# Tuning a minibinder against an ArnR1-like protein

The target is an archaeal ArnR1-like winged helix-turn-helix domain-containing protein.

Target sequence, possibly a single domain: MNRKRSCDVIISQILEVCVGGANKTKIVYQSNLNFTTVNPYLDLLSNRGLIEASEGRHVVYKTTARGLELMNSFKHHQSEISKLCDILENAFA

Starting binder sequence: MSPRRRRLRALKRALLRAVAELRGSAGREVDKTAAEGLPHMARQFARLYDQLSALYRAAERVRV

Folding the sequences together gives this model.
């Protein structure tokens, strides 16, 4: 394994972790980050409206409707590409 | 032309149309995410766009 995760992979992982709500500790461990490197991602995602933070004694981050929409759109495109590849590979033999 | 060959030609046309439509959709997602200030997501959709371009070329080469 000679490659680090790209920024886009990390963002996608954080969006998924936060679907049901997650504190920073859960995000750090489940996205395989550290507490220093996670903060710029949380700021970016919050600023762009992809996650939202609840105020309280412990901050909980939850993926917004827009964040979910974006994540689902990407998954949809990947799934449809796979189906079209299958048709090409199997229907013209 | 045989009924099977006609069906396969229709399938090829349908495949090319579907790939082109999904590629267009991916391109619009590139533009939308770039405008939202999410270049990392725009690059992901651009990768899908490129995959669909390659798929389109492969489908074009099928002989029916």
């Amino acid at each position: 394994m000679n490659r680090k995760r790209s920024c886009d992979v990390i963002i996608s992982q954080i969006l998924e972790v936060c679907v049901g709500g997650a504190n920073k500790t859960k995000i750090v461990y489940q996205s395989n980050l550290n507490f220093t490197t996670v903060n710029p991602y949380l700021d970016l995602l919050s600023n762009r409206g992809l996650i939202e933070a609840s105020e309280g004694r412990h901050v909980v981050y939850k993926t917004t409707a827009r964040g979910l929409e974006l994540m689902n759109s990407f998954k949809h495109h990947q799934s449809e590409i796979s189906k079209l590849c299958d048709i090409l590979e199997n229907a013209f033999a | 032309m045989s009924p099977r060959r006609r069906r396969l030609r229709a399938l090829k046309r349908a495949l090319l149309r579907a790939v082109a439509e999904l590629r267009g959709s991916a391109g619009r997602e590139v533009d939308k995410t770039a405008a939202e200030g999410l270049p990392h997501m725009a690059r992901q959709f651009a990768r899908l766009y490129d995959q669909l371009s390659a798929l389109y070329r492969a489908a074009e080469r099928v002989r029916v």

All structures and binding effects here are computed by a model, and none is measured.

## Step 1: Positions 25 and 44

The binder takes glutamate in place of Ser25 and glycine in place of Gln44. Ser25, on its first helix, hydrogen-bonds to target His77. Gln44, on its second, hydrogen-bonds to target Asp8 and rests against Phe74.

Computationally, this variant binds far less well than the starting design, which remains the current lead. The model cannot place it reliably. Glutamate may be too long for serine's hydrogen bond, but the two changes are not separated here.

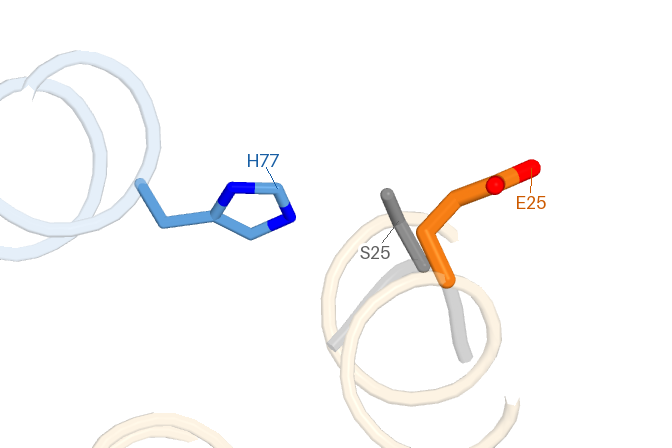
Glutamate (orange) in place of Ser25 (gray), overlaid on the earlier pose beside target His77 (blue). Each close-up shows one of several predicted models, with close polar atoms joined by dashes; the text follows the consensus of the predictions, so the two can differ.

## Step 2: Positions 12, 22 and 52

Next come tryptophan in place of Lys12, asparagine in place of Leu22 and isoleucine in place of Leu52. Lys12 touches target Phe92, Leu22 meets target His77, Glu80 and Ile81, and Leu52 also reaches Ile81.

The variant is predicted to bind much less tightly than the current lead. No dependable complex emerges. Asparagine is a plausible cause, since a polar amide is costly to bury where leucine sat.

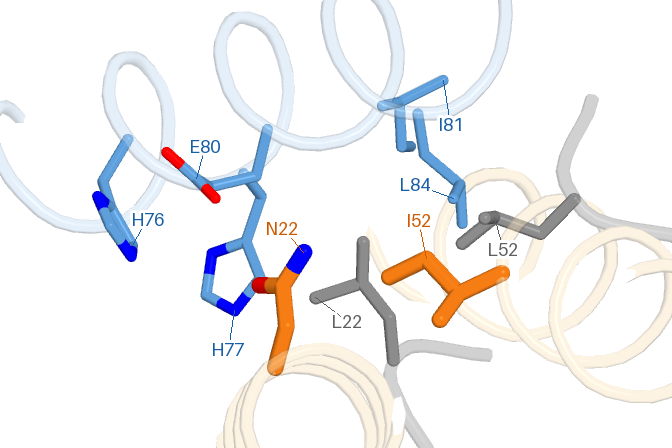
Asparagine in place of Leu22 and isoleucine in place of Leu52, with target His76, His77, Glu80, Ile81 and Leu84.

## Step 3: Positions 22, 29 and 45

This step puts methionine in place of Leu22, histidine in place of Glu29 and leucine in place of Phe45. Leu22 lies against target His77, Glu29 hydrogen-bonds to target Ser73, and Phe45 spans target Leu70, Ser73, Phe74 and His77.

The predicted effect on affinity is strongly detrimental, and the binding mode becomes uncertain. Leucine probably cannot cover the ring's broad footprint, though all three changes disturb the same target helix.

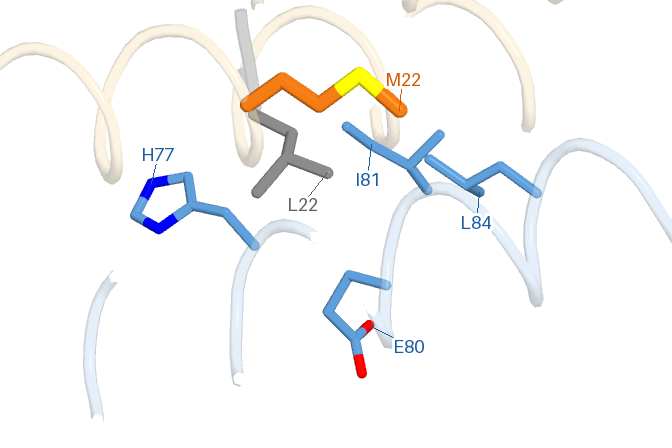
Methionine in place of Leu22, overlaid on the earlier pose with target His77, Glu80, Ile81 and Leu84.

## Step 4: Positions 15, 47 and 59

Methionine goes in place of both Leu15 and Arg47, and leucine in place of Ala59. Leu15 nestles among target Leu84, Ile87 and Leu88. Arg47 only grazes target Phe74 and Gln78, as Ala59 does target Leu88.

Modelled target engagement is comparable to that of the current lead, which stays. Met15 keeps leucine's partners and adds target Phe92, while Met47 and Leu59 contribute little contact. Binder Lys32 gains a salt bridge to target Glu69, but some packing elsewhere disappears, so gains and losses may cancel.

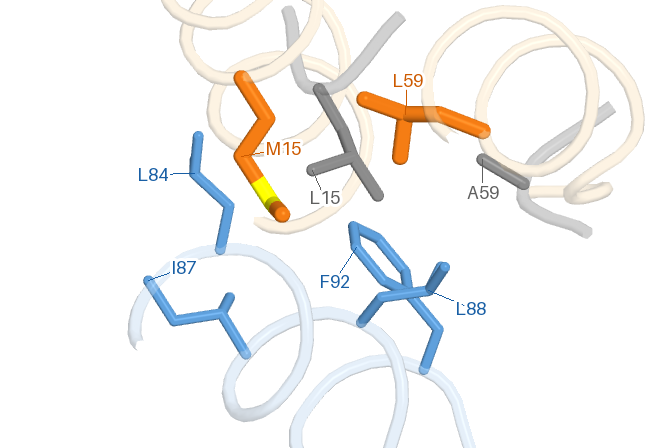
Methionine in place of Leu15 and leucine in place of Ala59, with target Leu84, Ile87, Leu88 and Phe92.

## Step 5: Positions 36 and 38

The changes are aspartate in place of Glu36 and asparagine in place of Leu38. Glu36 makes a salt bridge with target Arg66 and a backbone hydrogen bond with Arg48. Leu38, in the loop between the binder's helices, leans on target Arg48 and Leu50.

It would seem that the pair leaves predicted affinity far lower. The model finds no convincing pose. Aspartate may fall short of the arginine, and asparagine likely suits the greasy contact poorly.

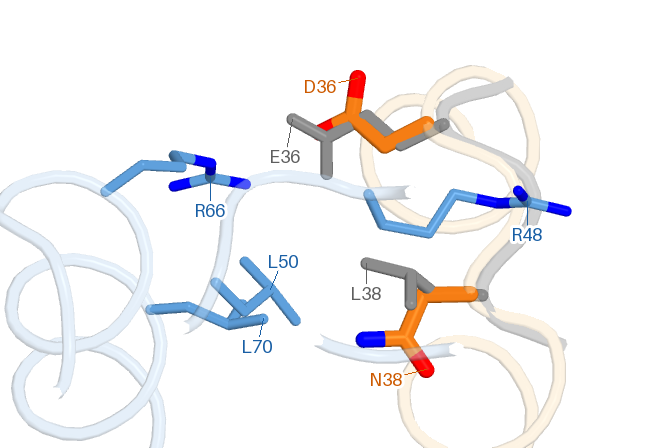
Aspartate in place of Glu36 and asparagine in place of Leu38, overlaid on the earlier pose with target Arg48, Leu50, Arg66 and Leu70.

## Step 6: Positions 12, 37 and 40

Here isoleucine stands in place of Lys12, glutamine in place of Gly37 and tyrosine in place of His40. Lys12 contacts target Phe92, Gly37 makes a backbone hydrogen bond to target Arg48, and His40 touches target Cys7 and Asp8.

Computed binding compares very unfavorably with the current lead's. The placement is too uncertain to read contacts from. Perhaps the loop needs glycine's backbone freedom, although neither other change can be excluded.

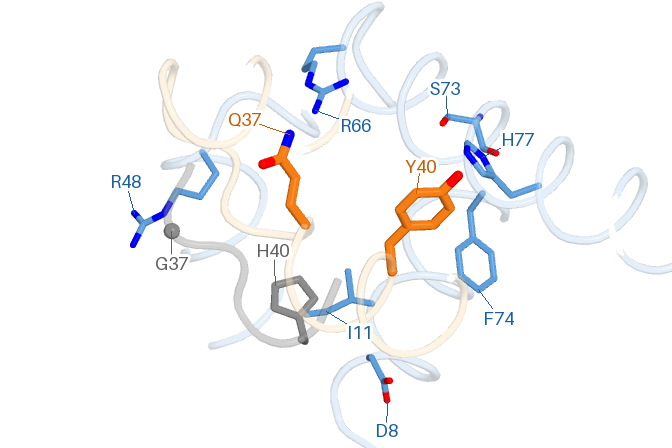
Glutamine in place of Gly37 and tyrosine in place of His40, overlaid on the earlier pose with target residues including Asp8, Ile11 and Arg48.

## Step 7: Position 8

The only change is phenylalanine in place of Leu8, which touches target Phe92 from early in the first helix.

The variant is expected to bind about as well as the current lead, and is not kept. Phe8 meets the same partner, and binder Leu11 picks up target Ala91. Either hydrophobic side chain appears adequate beside the target's tail.

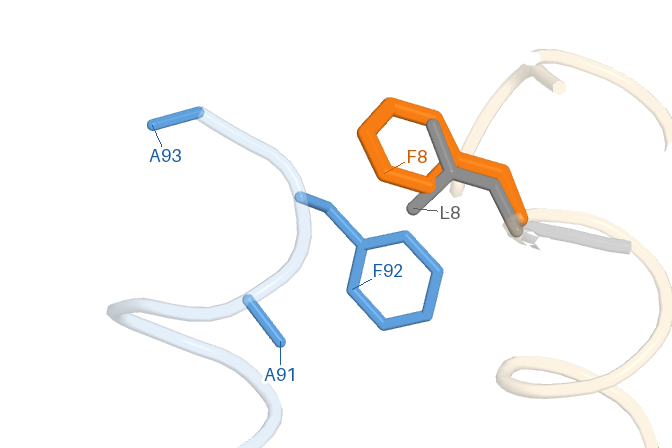
Phenylalanine in place of Leu8, with target Ala91, Phe92 and Ala93.

## Step 8: Positions 38, 41 and 45

This variant has aspartate in place of Leu38, tyrosine in place of Met41 and glutamate in place of Phe45. Leu38 contacts target Arg48 and Leu50. Met41 and Phe45 share target Leu70, with the ring extending to Ser73, Phe74 and His77.

The expected effect on affinity is severely detrimental, with no trustworthy complex. Two acids now occupy hydrophobic contact positions, where stripping away their water would probably be expensive.

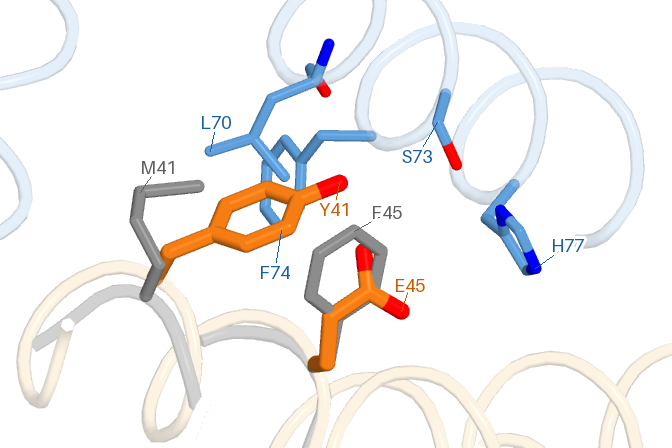
Tyrosine in place of Met41 and glutamate in place of Phe45, overlaid on the earlier pose with target Leu70, Ser73, Phe74 and His77.

## Step 9: Positions 38, 48 and 55

Tryptophan goes in place of both Leu38 and Leu48, and phenylalanine in place of Leu55. Leu38 touches target Arg48 and Leu50. Along the second helix, Leu48 meets target Phe74, Gln78 and Ile81, and Leu55 meets target Leu84, Cys85 and Leu88.

Predicted target engagement improves, making this the current lead. Trp38 adds target Ile11, Leu44 and Leu45, and Trp48 adds target His77. Phe55 loses target Cys85, and the first helix releases target Phe92. Extra buried surface may outweigh those losses, but no single change can take the credit.

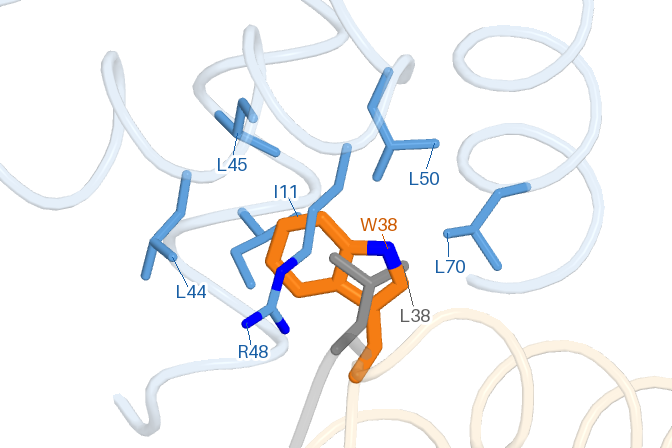
Tryptophan in place of Leu38, with target Ile11, Leu44, Leu45, Arg48, Leu50 and Leu70.

## Step 10: Position 38

Leucine returns in place of Trp38, whose rings touch target Ile11, Leu44, Leu45, Arg48 and Leu50.

This appears to leave modelled affinity higher, and the variant becomes the current lead. Leu38 holds target Leu44, Arg48 and Leu50, while binder Glu36 regains its backbone hydrogen bond to Arg48. The smaller side chain may let the loop settle better. The previous gain therefore likely came from position 48, position 55 or both.

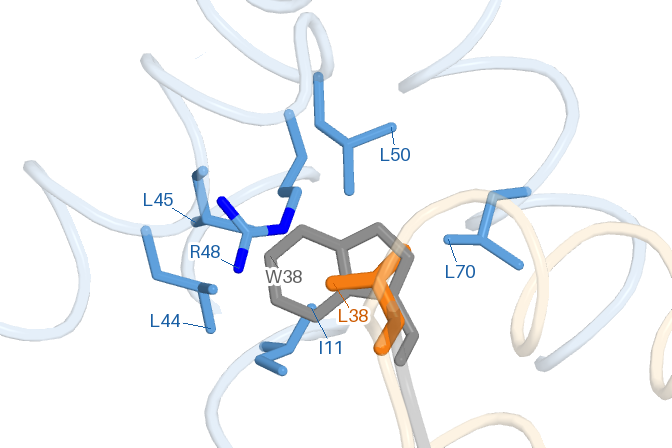
Leucine in place of Trp38, with target Ile11, Leu44, Leu45, Arg48, Leu50 and Leu70.

## Step 11: Position 32

Now aspartate goes in place of Lys32, a first-helix residue that forms a salt bridge with target Glu69 but sits near the like charge of target Arg66.

In the computation, this binder fares far worse than the current lead. Asp32 finds no steady partner and the pose shifts. Two backbone hydrogen bonds to target His77 vanish, as does binder Glu29's salt bridge to target Arg66. Repulsion from Glu69 may outweigh any relief near the arginine.

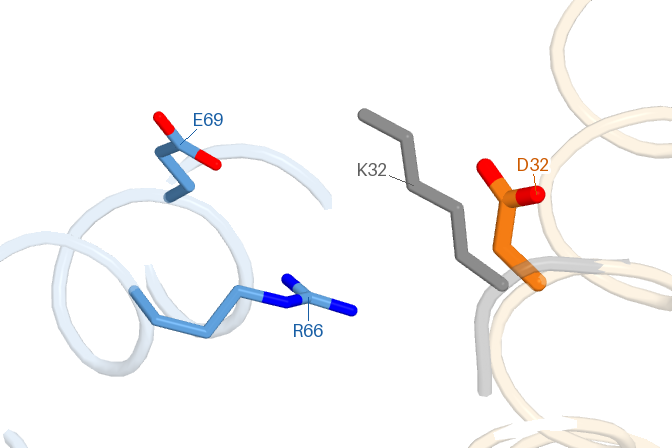
Aspartate in place of Lys32, with target Arg66 and Glu69.

## Step 12: Positions 15, 22 and 38

The binder receives phenylalanine in place of Leu15, isoleucine in place of Leu22 and aspartate in place of Leu38. In the current lead, Leu15 just brushes target Leu84, Leu22 contacts target His77 and Glu80, and Leu38 meets target Leu44, Arg48 and Leu50.

The prediction is for much weaker binding, without a settled pose. As in steps 5 and 8, a polar residue at position 38 is a suspect, though again it comes with other changes.

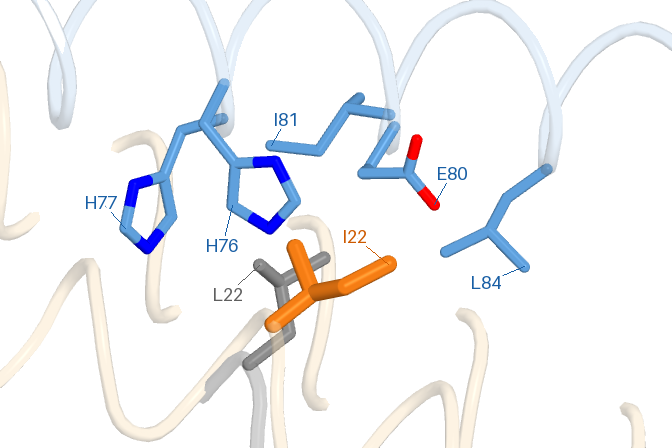
Isoleucine in place of Leu22, overlaid on the earlier pose with target His76, His77, Glu80, Ile81 and Leu84.

## Step 13: Arginine at 32, phenylalanine at 48

This step tries arginine in place of Lys32 and phenylalanine in place of Trp48. Lys32 pairs with target Glu69, and Trp48 covers target Phe74, His77, Gln78 and Ile81.

No real effect on affinity is expected, so the current lead stands. Arg32 preserves the salt bridge and Phe48 keeps all four partners, although binder Thr33 loses target Leu70. Conserving the charge and the aromatic face seems sufficient.

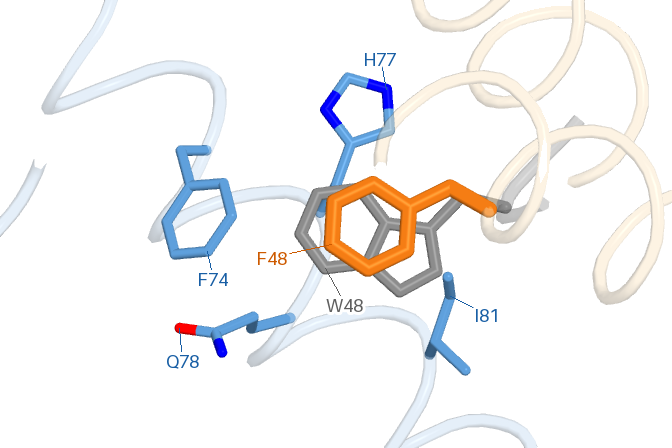
Phenylalanine in place of Trp48, with target Phe74, His77, Gln78 and Ile81.

## Step 14: Arginine at 32, leucine at 48

Arginine again goes in place of Lys32, beside target Glu69, now with leucine in place of Trp48, which covers the same four target residues.

Computed target engagement drops sharply relative to the current lead. Leu48 misses target His77, Arg32 loses the salt bridge, and two backbone hydrogen bonds to His77 disappear, though contacts with target Phe92 return. Only position 48 differs from step 13, suggesting that a ring reaching His77 steadies the interface.

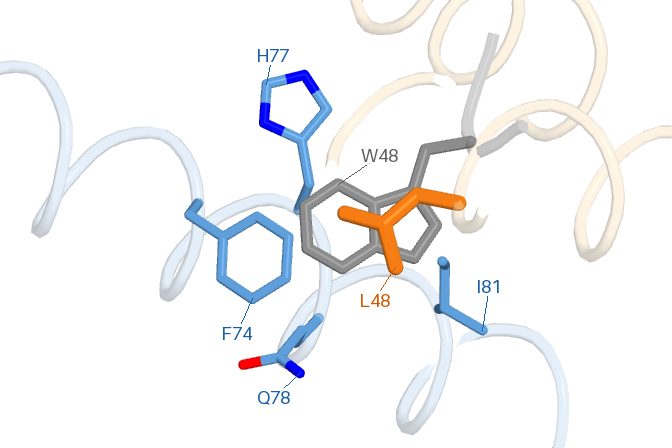
Leucine in place of Trp48, with target Phe74, His77, Gln78 and Ile81.

## Step 15: Position 40

Serine goes in place of His40, which touches target Cys7 from the start of the second helix.

It would seem that predicted affinity stays where it was, and the current lead is retained. Ser40 still contacts Cys7, so the histidine ring probably adds little.

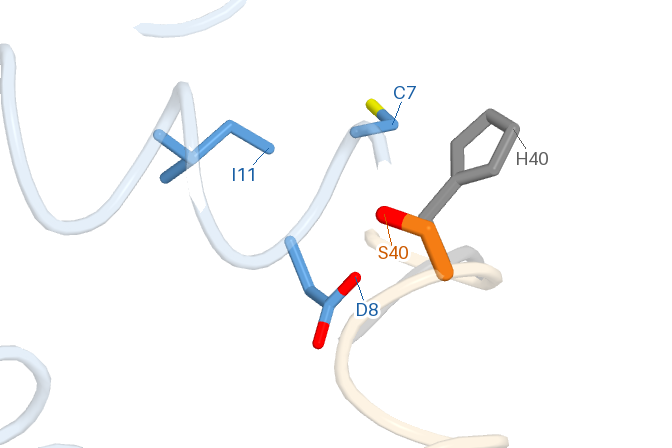
Serine in place of His40, with target Cys7, Asp8 and Ile11.

## Step 16: Positions 44 and 55

The changes are glycine in place of Gln44 and leucine in place of Phe55. Gln44 rests against target Asp8 and Phe74, and Phe55 against target Leu84 and Leu88.

Computationally, this binder binds more favorably and takes over as the current lead. Gly44 hardly reaches target Asp8, Leu55 recovers target Cys85, and binder Leu8, Leu11 and Lys12 rejoin target Phe92. A few contacts go, including binder Glu29's salt bridge to target Arg66. Less bulk may let the helices seat better, but the two contributions remain entangled.

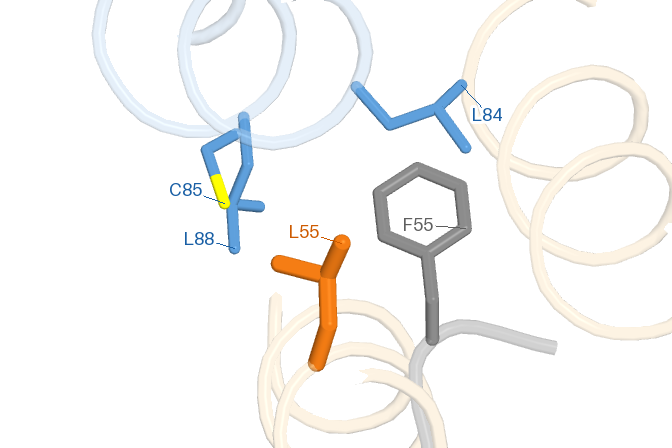
Leucine in place of Phe55, with target Leu84, Cys85 and Leu88.

## Step 17: Positions 15 and 38

Lysine comes in place of Leu15, and arginine in place of Leu38. Leu15 now sits against target Leu84, Ile87 and Leu88, and Leu38 against target Leu44, Arg48 and Leu50.

The variant is predicted to bind far less tightly than the current lead, and cannot be positioned with confidence. Both changes bring charge to largely nonpolar patches, and Arg38 may also repel target Arg48.

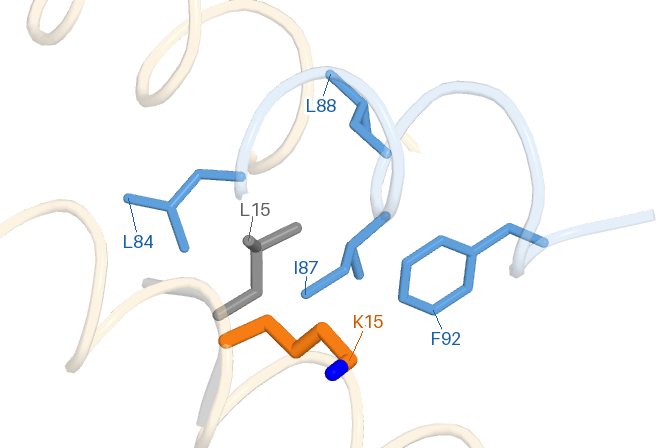
Lysine in place of Leu15, overlaid on the earlier pose with target Leu84, Ile87, Leu88 and Phe92.

## Step 18: Position 48

Phenylalanine goes in place of Trp48, this time alone. The tryptophan lies across target Phe74, His77, Gln78 and Ile81.

The modelled effect on affinity is negligible, and tryptophan stays. Phe48 retains every partner, supporting the idea that one ring is enough here.

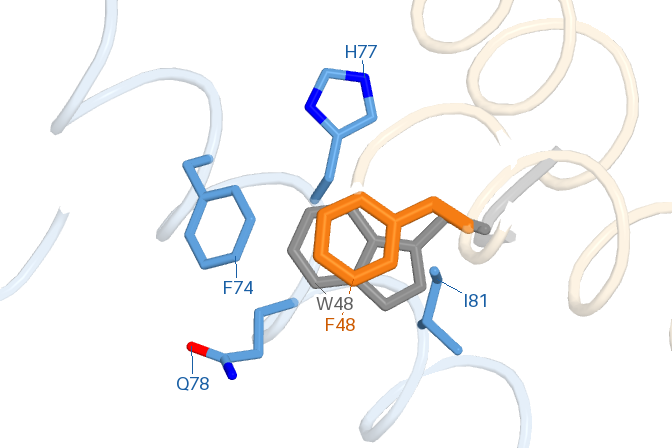
Phenylalanine in place of Trp48, beside target Phe74, His77, Gln78 and Ile81.

## Step 19: Positions 15 and 45

This variant carries alanine in place of Leu15 and arginine in place of Phe45. Leu15 contacts target Leu84, Ile87 and Leu88, while Phe45 contacts target Leu70, Phe74 and His77.

Predicted target engagement is greatly reduced relative to the current lead, and no reliable arrangement appears. Alanine probably leaves a gap in one hydrophobic patch while arginine forces charge into another.

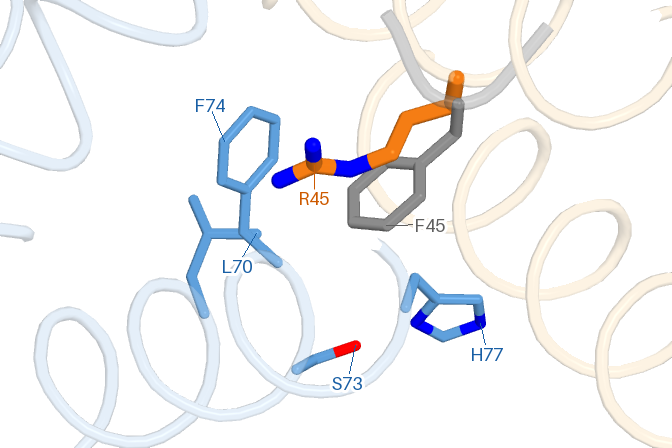
Arginine in place of Phe45, overlaid on the earlier pose with target Leu70, Ser73, Phe74 and His77.

## The overall best design

The best design comes from step 16: MSPRRRRLRALKRALLRAVAELRGSAGREVDKTAAEGLPHMARGFARWYDQLSALYRAAERVRV

It differs from the start only by glycine in place of Gln44 and tryptophan in place of Leu48. Its predicted binding is far better, and its interface is modelled with confidence.

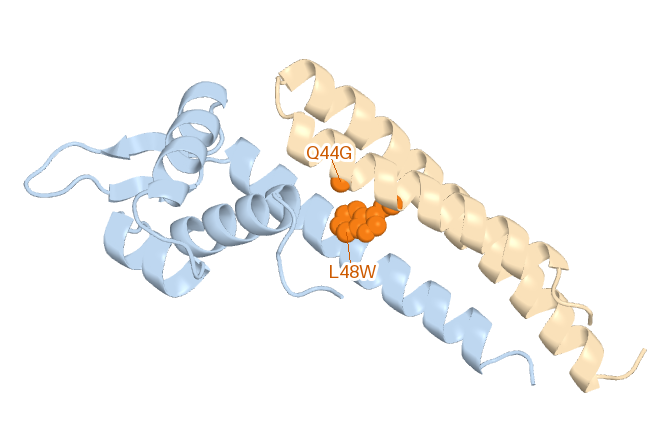
The final complex, with the target pale blue, the binder pale orange and side chains that differ from the start as orange spheres.

## What this target wants

The predictions favor a long hydrophobic face along the target helix from Leu70 to Leu88. The clearest preference is for tryptophan or phenylalanine at binder position 48, reaching target Phe74, His77, Gln78 and Ile81. Binder Phe45, Leu22 and Leu15 flank it, with methionine apparently tolerated at 15. Variants with polar or charged residues at these three positions fare badly, though always alongside other changes.

Elsewhere, modest size is favored. Leucine beats tryptophan at binder position 38, and Gly44 with Leu55 beats Gln44 with Phe55. Positions 8 and 40 tolerate phenylalanine and serine, respectively.

Around this core, the best model keeps hydrogen bonds to target Arg48, Ser73 and His77, and a salt bridge from binder Glu36 to target Arg66. The predictions favor lysine or arginine at binder position 32. They argue against aspartate there, leucine at 48 and, more tentatively, polar or charged side chains at 38.